Substitutions in an antibody Fv against a CHAD domain-containing protein

The target is a CHAD domain-containing protein from Halorientalis.

Target sequence: MRQERTGIAKAHRQLLLASELTVDRRLAERLADLAHQVGELPADGQHRGTVRTIEAQLRDLGRDDHPDVRAAVDRARTLLVAYRDRPD

Starting Fv, numbered sequentially along each chain: VH: QVQLQQSGPRLVRPSQTLSLTCAISGDSISARLLFWSWIRQSPSRGLEWLGRTYVYSKPSNKYAVSVESRITVNPDTSRNQFTLQLNSVTPEDTALYYCARESKRPDDDLPFDYWGQGTLVTVSS VL: QSALTQPASVSGSPGQSITISCTGTSSDVGKYSLVHWYQQHPDKAPKVLLYEDSKRPSGVSSRFSGSKSGNTASLTISGLQAEDQADYHCQSDASFGLTVFGGGTKLTVL

Predicted complex (target, then binder):
Amino acid sequence: MRQERTGIAKAHRQLLLASELTVDRRLAERLADLAHQVGELPADGQHRGTVRTIEAQLRDLGRDDHPDVRAAVDRARTLLVAYRDRPD
Amino acid sequence: QVQLQQSGPRLVRPSQTLSLTCAISGDSISARLLFWSWIRQSPSRGLEWLGRTYVYSKPSNKYAVSVESRITVNPDTSRNQFTLQLNSVTPEDTALYYCARESKRPDDDLPFDYWGQGTLVTVSS
Amino acid sequence: QSALTQPASVSGSPGQSITISCTGTSSDVGKYSLVHWYQQHPDKAPKVLLYEDSKRPSGVSSRFSGSKSGNTASLTISGLQAEDQADYHCQSDASFGLTVFGGGTKLTVL
């Protein structure tokens, strides 16, 4: 069974982790803003348009050479895919 | 298997620097996605997180706003330990100080799961 | 200052159930955050009791359960036993590196 509420909280947490670890100030600010947008997702709703917008912004981020930043962003994207694919 | 062993002085005078050491065994301070913190406890404030260090590929330190002007957490990879330095102490810094580990690994993602034994530090004339 | 609010003390008799609350804001207990609980016996370091609101680590009795509603997390201990007498702390995981604890609750078993 998927932990949908903890899944959103985990994605939020991973983006905050990435924001705190990167030395690139612009990337850190964008990651923090995306973490906020993820945190606003309702636990019981399906918001495919909003999630696709967040996913597109994550794809368009500059890449940080820090492997833990990349890993945290990738984990957040995986969790967002799980949220998006929830049945109605 | 993982153990955190603390050392350092138990009495510090006002205006001096409090300095504590946490030695790690059964684990590496530079392990990926392991975070090493200092936390203190007093009757009036309960548990209070002070700061942490992360060492893996690039050092990344973070400090609580309440102490950020006075605190330094220093990793020492060659000795597998980390230290707390808290400058300009007052009697309000009297507390039981702990070091603790936090894991952000996907298959071991627990909050502070290993703690040192604690060091009661008294700040007094 | 931004500590989560816990009752200073609660008490119960062996066999009873008790609940300890941990109240914060929407930014530290509510929708953005996971709450963790620690048990601390006298002269010992805290030990993880529950994590991510309600998950039990291996070795923690099912008598301990957690829930969250609005901005309040709750720890429930059923079938209270003498060895449950301890301090209990909640923690918000709202912001990596900016951990917030509750003030702590002393549980007395009468």

All structures and binding effects here are computed and would need confirming by experiment.

Step 1. VH Arg32Tyr with VH Ser57Lys makes predicted binding weaker. In the starting design, VH Arg32 forms a salt bridge with target Asp68, and VH Ser57 hydrogen-bonds to target His66. The variant cannot be placed reliably on the target, so its contacts offer no explanation, and neither substitution can be singled out. The start remains the running best.

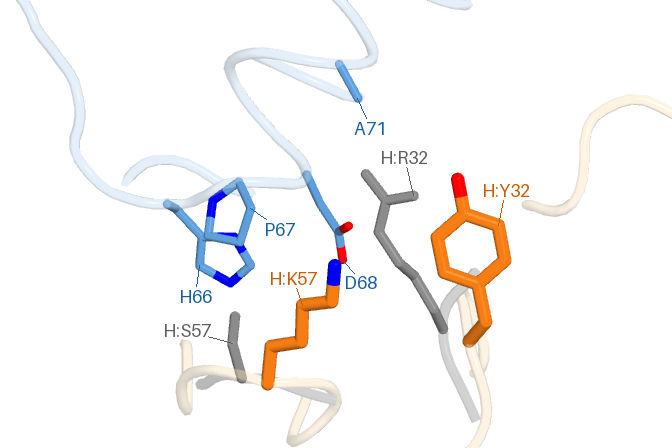
VH Arg32Tyr and VH Ser57Lys, old side chains gray and new ones orange, with target His66, Pro67 and Asp68 in blue. The close-ups each come from a single predicted structure, whose polar contacts are dashed; the text follows the consensus of the predictions, so the two can differ.

Step 2. The computed binding call for VH Leu33Thr with VH Pro106Leu is no change. In CDR-H1, the smaller threonine gives up leucine's packing against target Asp68. In CDR-H3, proline only grazes target Arg75, whereas leucine rests against target Gln14 and makes a backbone hydrogen bond to target Arg5. The Fv shifts and VL Glu52 also pairs with that arginine, so gains may offset losses. Neither substitution is kept.

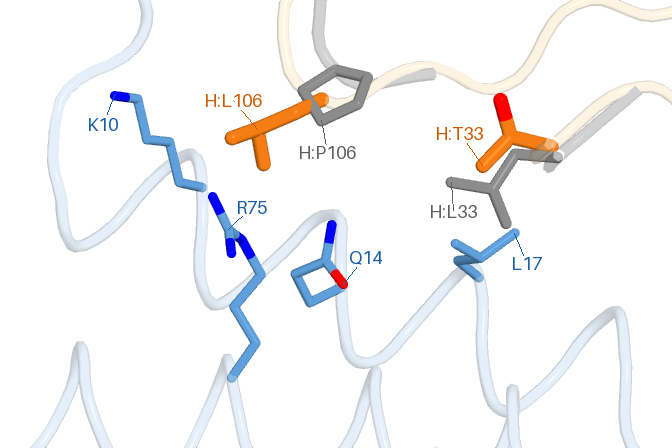
VH Leu33Thr and VH Pro106Leu with target Gln14, Leu17 and Arg75, the old binder overlaid on the new pose.

Step 3. Introduced into the running best, VH Ser57Ala produces no net change in predicted binding. This CDR-H2 position loses its hydroxyl and the hydrogen bond to target His66. Alanine instead contacts target Pro67, while VH Tyr56 picks up a backbone hydrogen bond to target His66, which plausibly compensates. Serine stays.

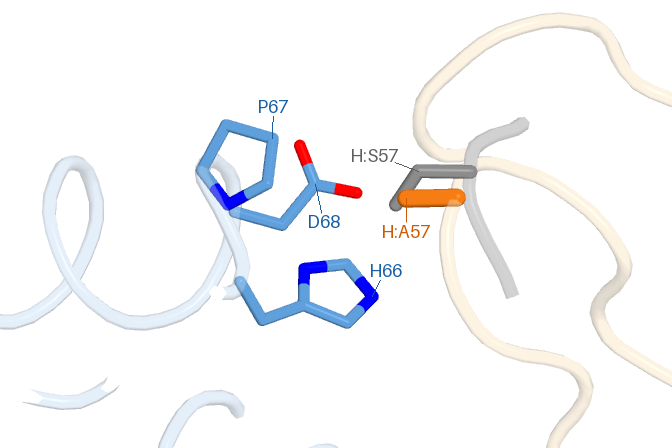
VH Ser57Ala beside target His66, Pro67 and Asp68.

Step 4. For VL Lys55Ser, modelled affinity is similar to that of the running best. This CDR-L2 lysine sits near target Lys10, and serine removes the like charge without making a lasting contact. The repulsion is probably mild, as it often is between flexible side chains. The substitution is dropped.

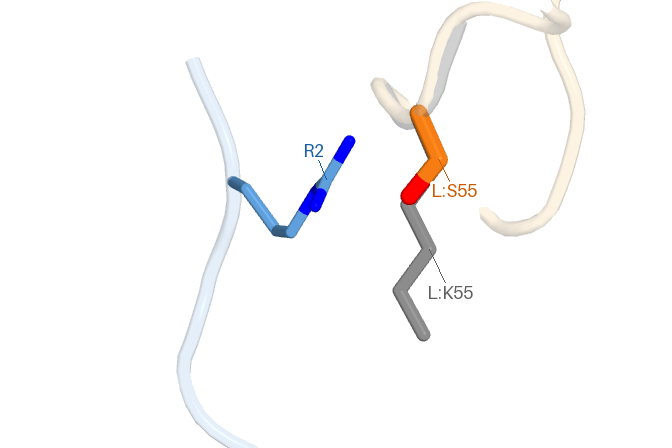
VL Lys55Ser with target Arg2, the old binder overlaid on the new pose.

Step 5. For VH Lys58Leu with VL Lys31Ala, the predicted verdict is an equivalent binder. VH Lys58 in CDR-H2 only brushes target Val23 and His66, while leucine lies against target His66 and Pro67 and adds a backbone hydrogen bond to the histidine. In CDR-L1, alanine forfeits the salt bridge and packing with target Glu40. The effects may cancel or both be small, and neither substitution carries forward.

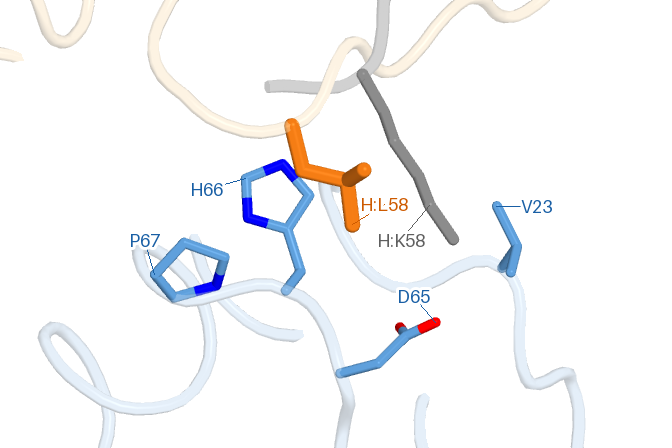
VH Lys58Leu near target Val23, His66 and Pro67.

Step 6. VH Ser57Pro makes predicted binding stronger. The hydrogen bond to target His66 gives way to packing against that residue, and neighboring VH Tyr56 now contacts target Pro67. Proline offers more nonpolar surface than alanine and restricts the backbone, either of which could help CDR-H2 fit this target loop. This variant becomes the running best.

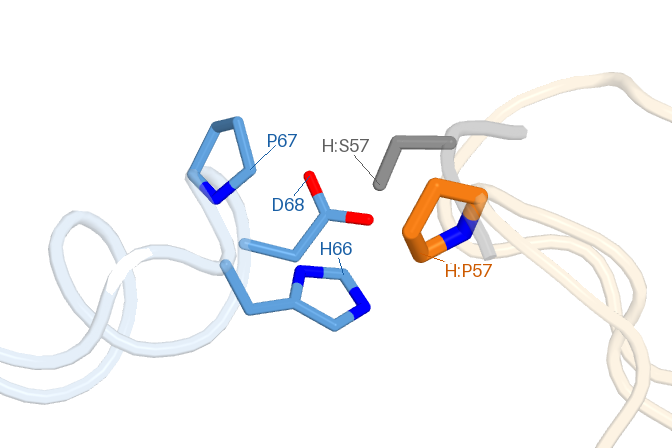
VH Ser57Pro beside target His66, Pro67 and Asp68.

Step 7. The computed call for VH Tyr54Leu with VL Phe96Asn is a gain in binding. In CDR-H2, tyrosine contacts target Leu21 and hydrogen-bonds to target Asp68, while leucine hardly reaches Leu21. In CDR-L3, asparagine loses phenylalanine's marginal contact with target Glu20. The Fv repositions, however: VH Arg32 settles against target Asp68 and VH Pro57 against target Leu21 and Asp68, as VH Phe35 and VH Tyr56 lose some packing. Removing bulk may allow a better seating, though the credit cannot be divided. Both substitutions are kept.

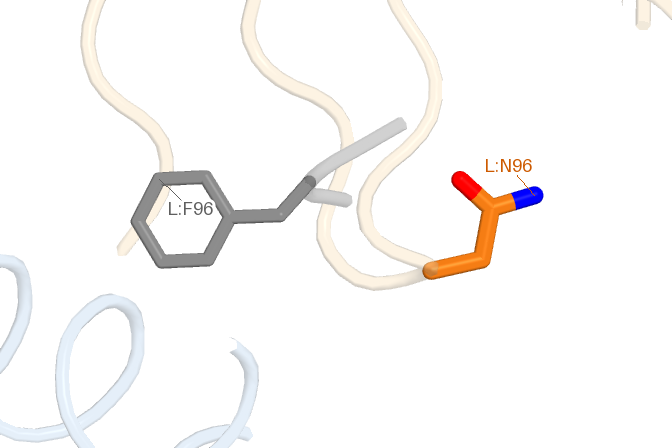
VL Phe96Asn, the old binder overlaid on the new pose, with no target residue near enough to draw.

Step 8. Introduced into the running best, VH Asp109Pro produces a loss in predicted binding. The CDR-H3 aspartate forms a salt bridge with target Arg13, which proline only skims. New contacts from VL Leu34 to target Lys10 and VL Asp53 to target Thr6 do not make up for it. The missing charge is the likely cause, although proline could also strain the loop. Aspartate stays.

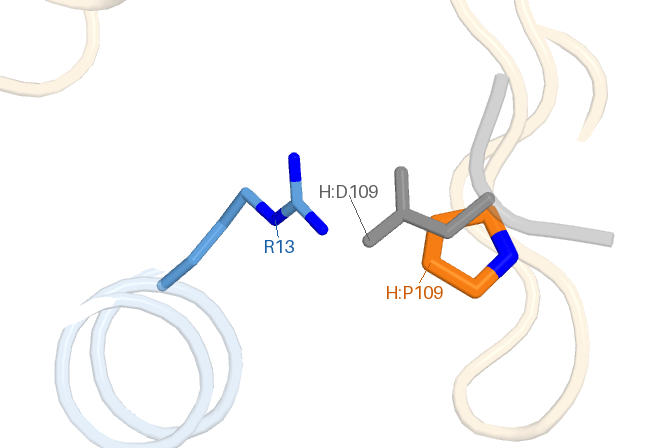
VH Asp109Pro with target Arg13.

Step 9. For VH Leu33Gly with VL Gly30Ile, modelled affinity is far lower. Glycine removes the side chain that rests on target Leu17, and packing is also lost between VH Pro57 and target Asp68 and between VH Lys58 and target Leu21. VL position 30, in CDR-L1, holds no stable contact either way. Lost hydrophobic contact may contribute, but adding or removing glycine could also reshape either loop. The pair is discarded.

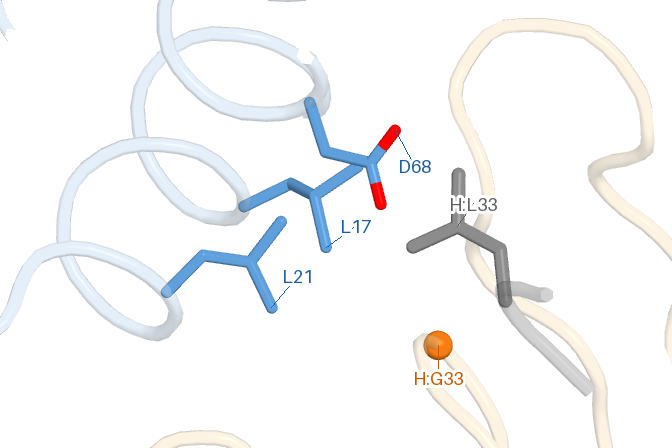
VH Leu33Gly with target Leu17, Leu21 and Asp68.

Step 10. For VH Arg32Tyr alone, the predicted verdict is an equivalent binder. Tyrosine stays against target Asp68 and replaces the salt bridge with a hydrogen bond, so a charge seems optional here. Elsewhere, VH Phe35 loses its contact with target Leu17. The result points toward VH Ser57Lys as the trouble in step 1, although the background differs. Arginine is retained.

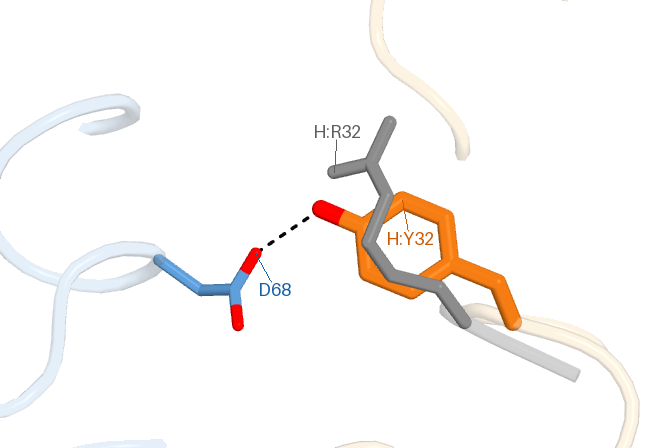
VH Arg32Tyr with target Asp68.

Step 11. VL Lys31Gln makes no difference to predicted binding. The salt bridge to target Glu40 is traded for a hydrogen bond to the backbone of target Leu41 and contact with target Ala43. Together with step 5, this suggests the charge pair is replaceable. The running best is unchanged.

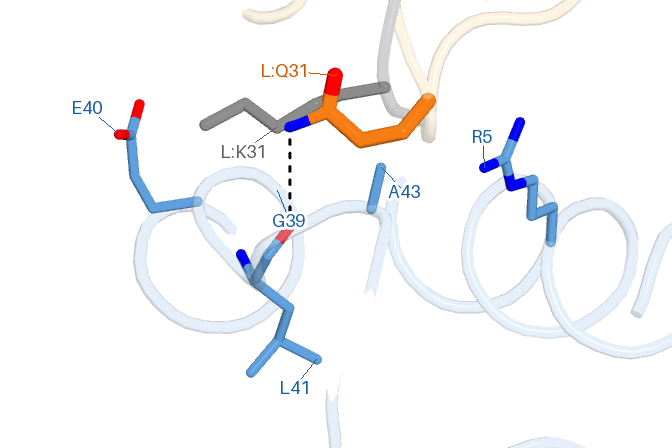
VL Lys31Gln near target Glu40, Leu41 and Ala43.

Step 12. The computed binding call for VL Lys55Asp is no change. Reversing the charge could in principle attract target Lys10, but the short aspartate finds no steady partner. As with serine, simply removing the like charge achieves little, and lysine stays.

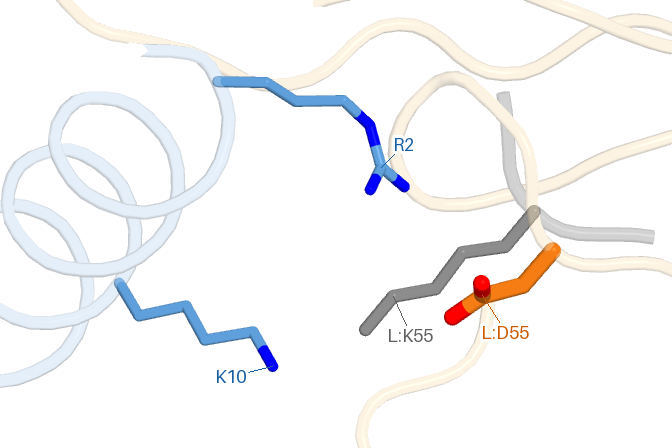
VL Lys55Asp with target Arg2 and Lys10.

Step 13. Placed in the running best, VH Leu33Ile produces no net change in predicted binding. The side chain moves from target Leu17 to target Leu21 and Asp68. VH Arg32 loses its salt bridge to that aspartate, while VH Tyr56 gains a hydrogen bond to it. This looks like an even exchange, and leucine is retained.

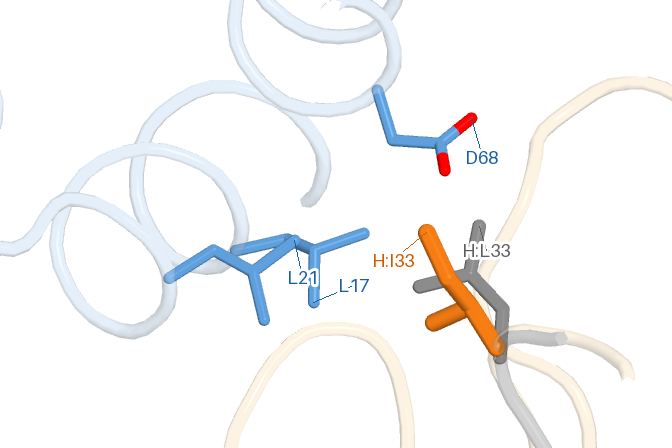
VH Leu33Ile with target Leu17, Leu21 and Asp68.

Step 14. For VH Phe35His with VH Lys58Leu, modelled affinity is far below the running best. In CDR-H1, the more polar histidine loses phenylalanine's contact with target Leu17. VH Leu58 still lies against target Leu21 and Val23 but lacks lysine's hydrogen bonds to the backbone of target Glu20 and Thr22. The pose moves, and VH Arg52 loses its salt bridge with target Glu20. Step 5 does not clear VH Lys58Leu, because the lysine is hardly engaged in that background. Either substitution could be responsible, and both are dropped.

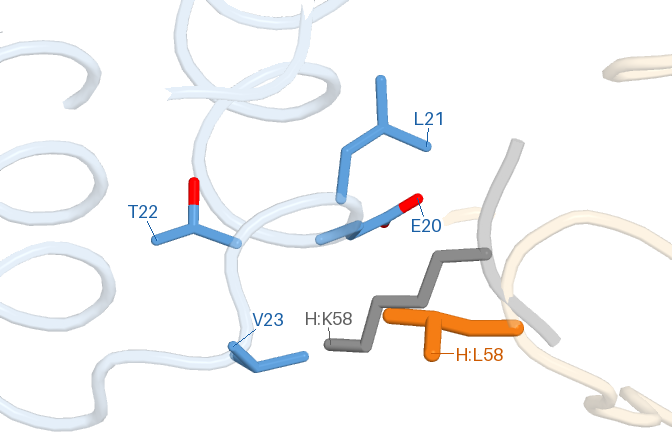
VH Lys58Leu alongside target Glu20, Leu21, Thr22 and Val23.

Step 15. For VH Pro57Gln, the predicted verdict is an equivalent binder. Proline contacts target Leu21, His66 and Asp68. Glutamine rests against target Val23 and His66 and hydrogen-bonds to the histidine and the backbone of target Leu21. Neighboring VH Lys58 loses its hold on target Leu21 and Thr22, which may offset the new bonds. Proline stays.

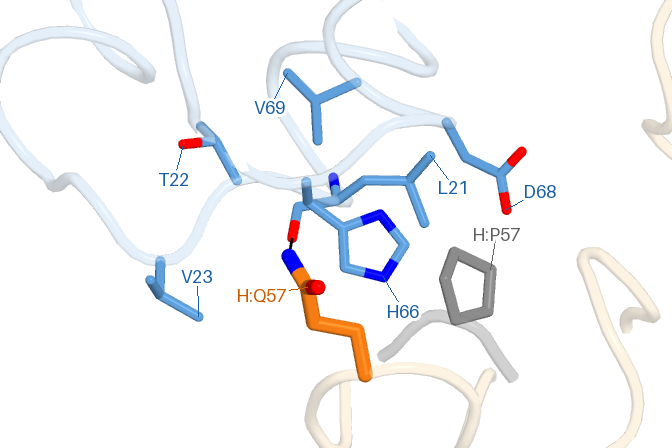
VH Pro57Gln among target Leu21, Val23, His66 and Asp68.

Step 16. VH Pro57Tyr makes predicted binding stronger. Tyrosine keeps proline's contacts with target Leu21 and His66, adds target Val23 and hydrogen-bonds to target Asp64. It gives up target Asp68, but VH Tyr56 now hydrogen-bonds to that residue and lies against both it and target His66. A broad ring with a polar tip appears to span the two target loops well, so proline's rigidity is apparently not required. The substitution is kept.

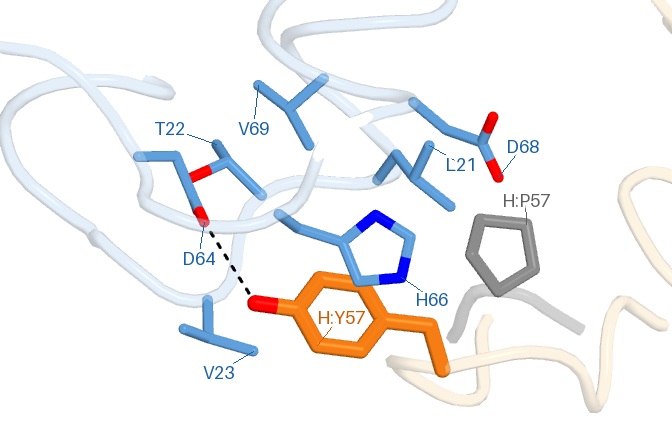
VH Pro57Tyr among target Leu21, Val23, Asp64 and His66.

The best design overall comes from step 16. It differs from the start by VH Tyr54Leu, VH Ser57Tyr and VL Phe96Asn, and is predicted to bind far better.

Final Fv: VH: QVQLQQSGPRLVRPSQTLSLTCAISGDSISARLLFWSWIRQSPSRGLEWLGRTLVYYKPSNKYAVSVESRITVNPDTSRNQFTLQLNSVTPEDTALYYCARESKRPDDDLPFDYWGQGTLVTVSS VL: QSALTQPASVSGSPGQSITISCTGTSSDVGKYSLVHWYQQHPDKAPKVLLYEDSKRPSGVSSRFSGSKSGNTASLTISGLQAEDQADYHCQSDASNGLTVFGGGTKLTVL

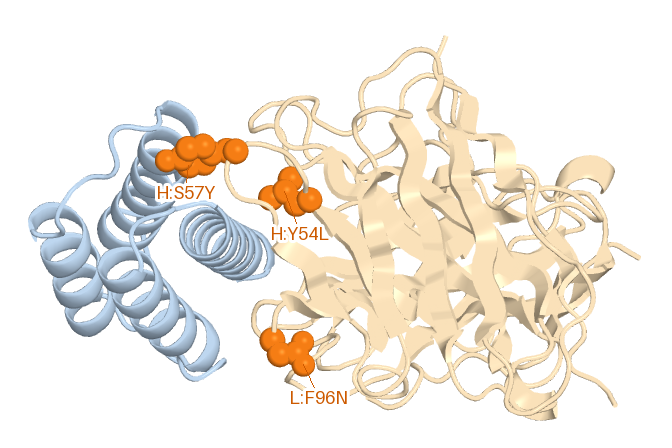
The whole final complex, target pale blue and binder pale orange, with side chains that differ from the start as orange spheres.

The predictions favor a binder whose CDR-H2 covers target Leu21, Val23, His66 and Asp68. Tyrosine is the best residue tried at VH 57, flanked by VH Tyr56 and by VH Lys58, which supplies both packing and a hydrogen bond to the target backbone. The smaller VH Leu54 and VL Asn96 are favored as a pair. Near target Leu17 and Leu21, the preference appears to be for hydrophobic side chains: leucine or isoleucine at VH 33 and phenylalanine at VH 35.

They also favor aspartate at VH 109, facing target Arg13. The final model pairs VL Asp93 with that arginine, VL Glu52 with target Lys10 and VH Arg52 with target Glu20, and sets VL Tyr32 against target Ile8, Ala9 and Leu41, though no step tests these positions. VH 32, VL 31 and VL 55 accept the single substitutions tried without benefit. Avoid proline at VH 109, and be wary of VH Lys57, VH Gly33, VL Ile30, VH His35 and VH Leu58, each of which appears in a pair predicted to weaken binding.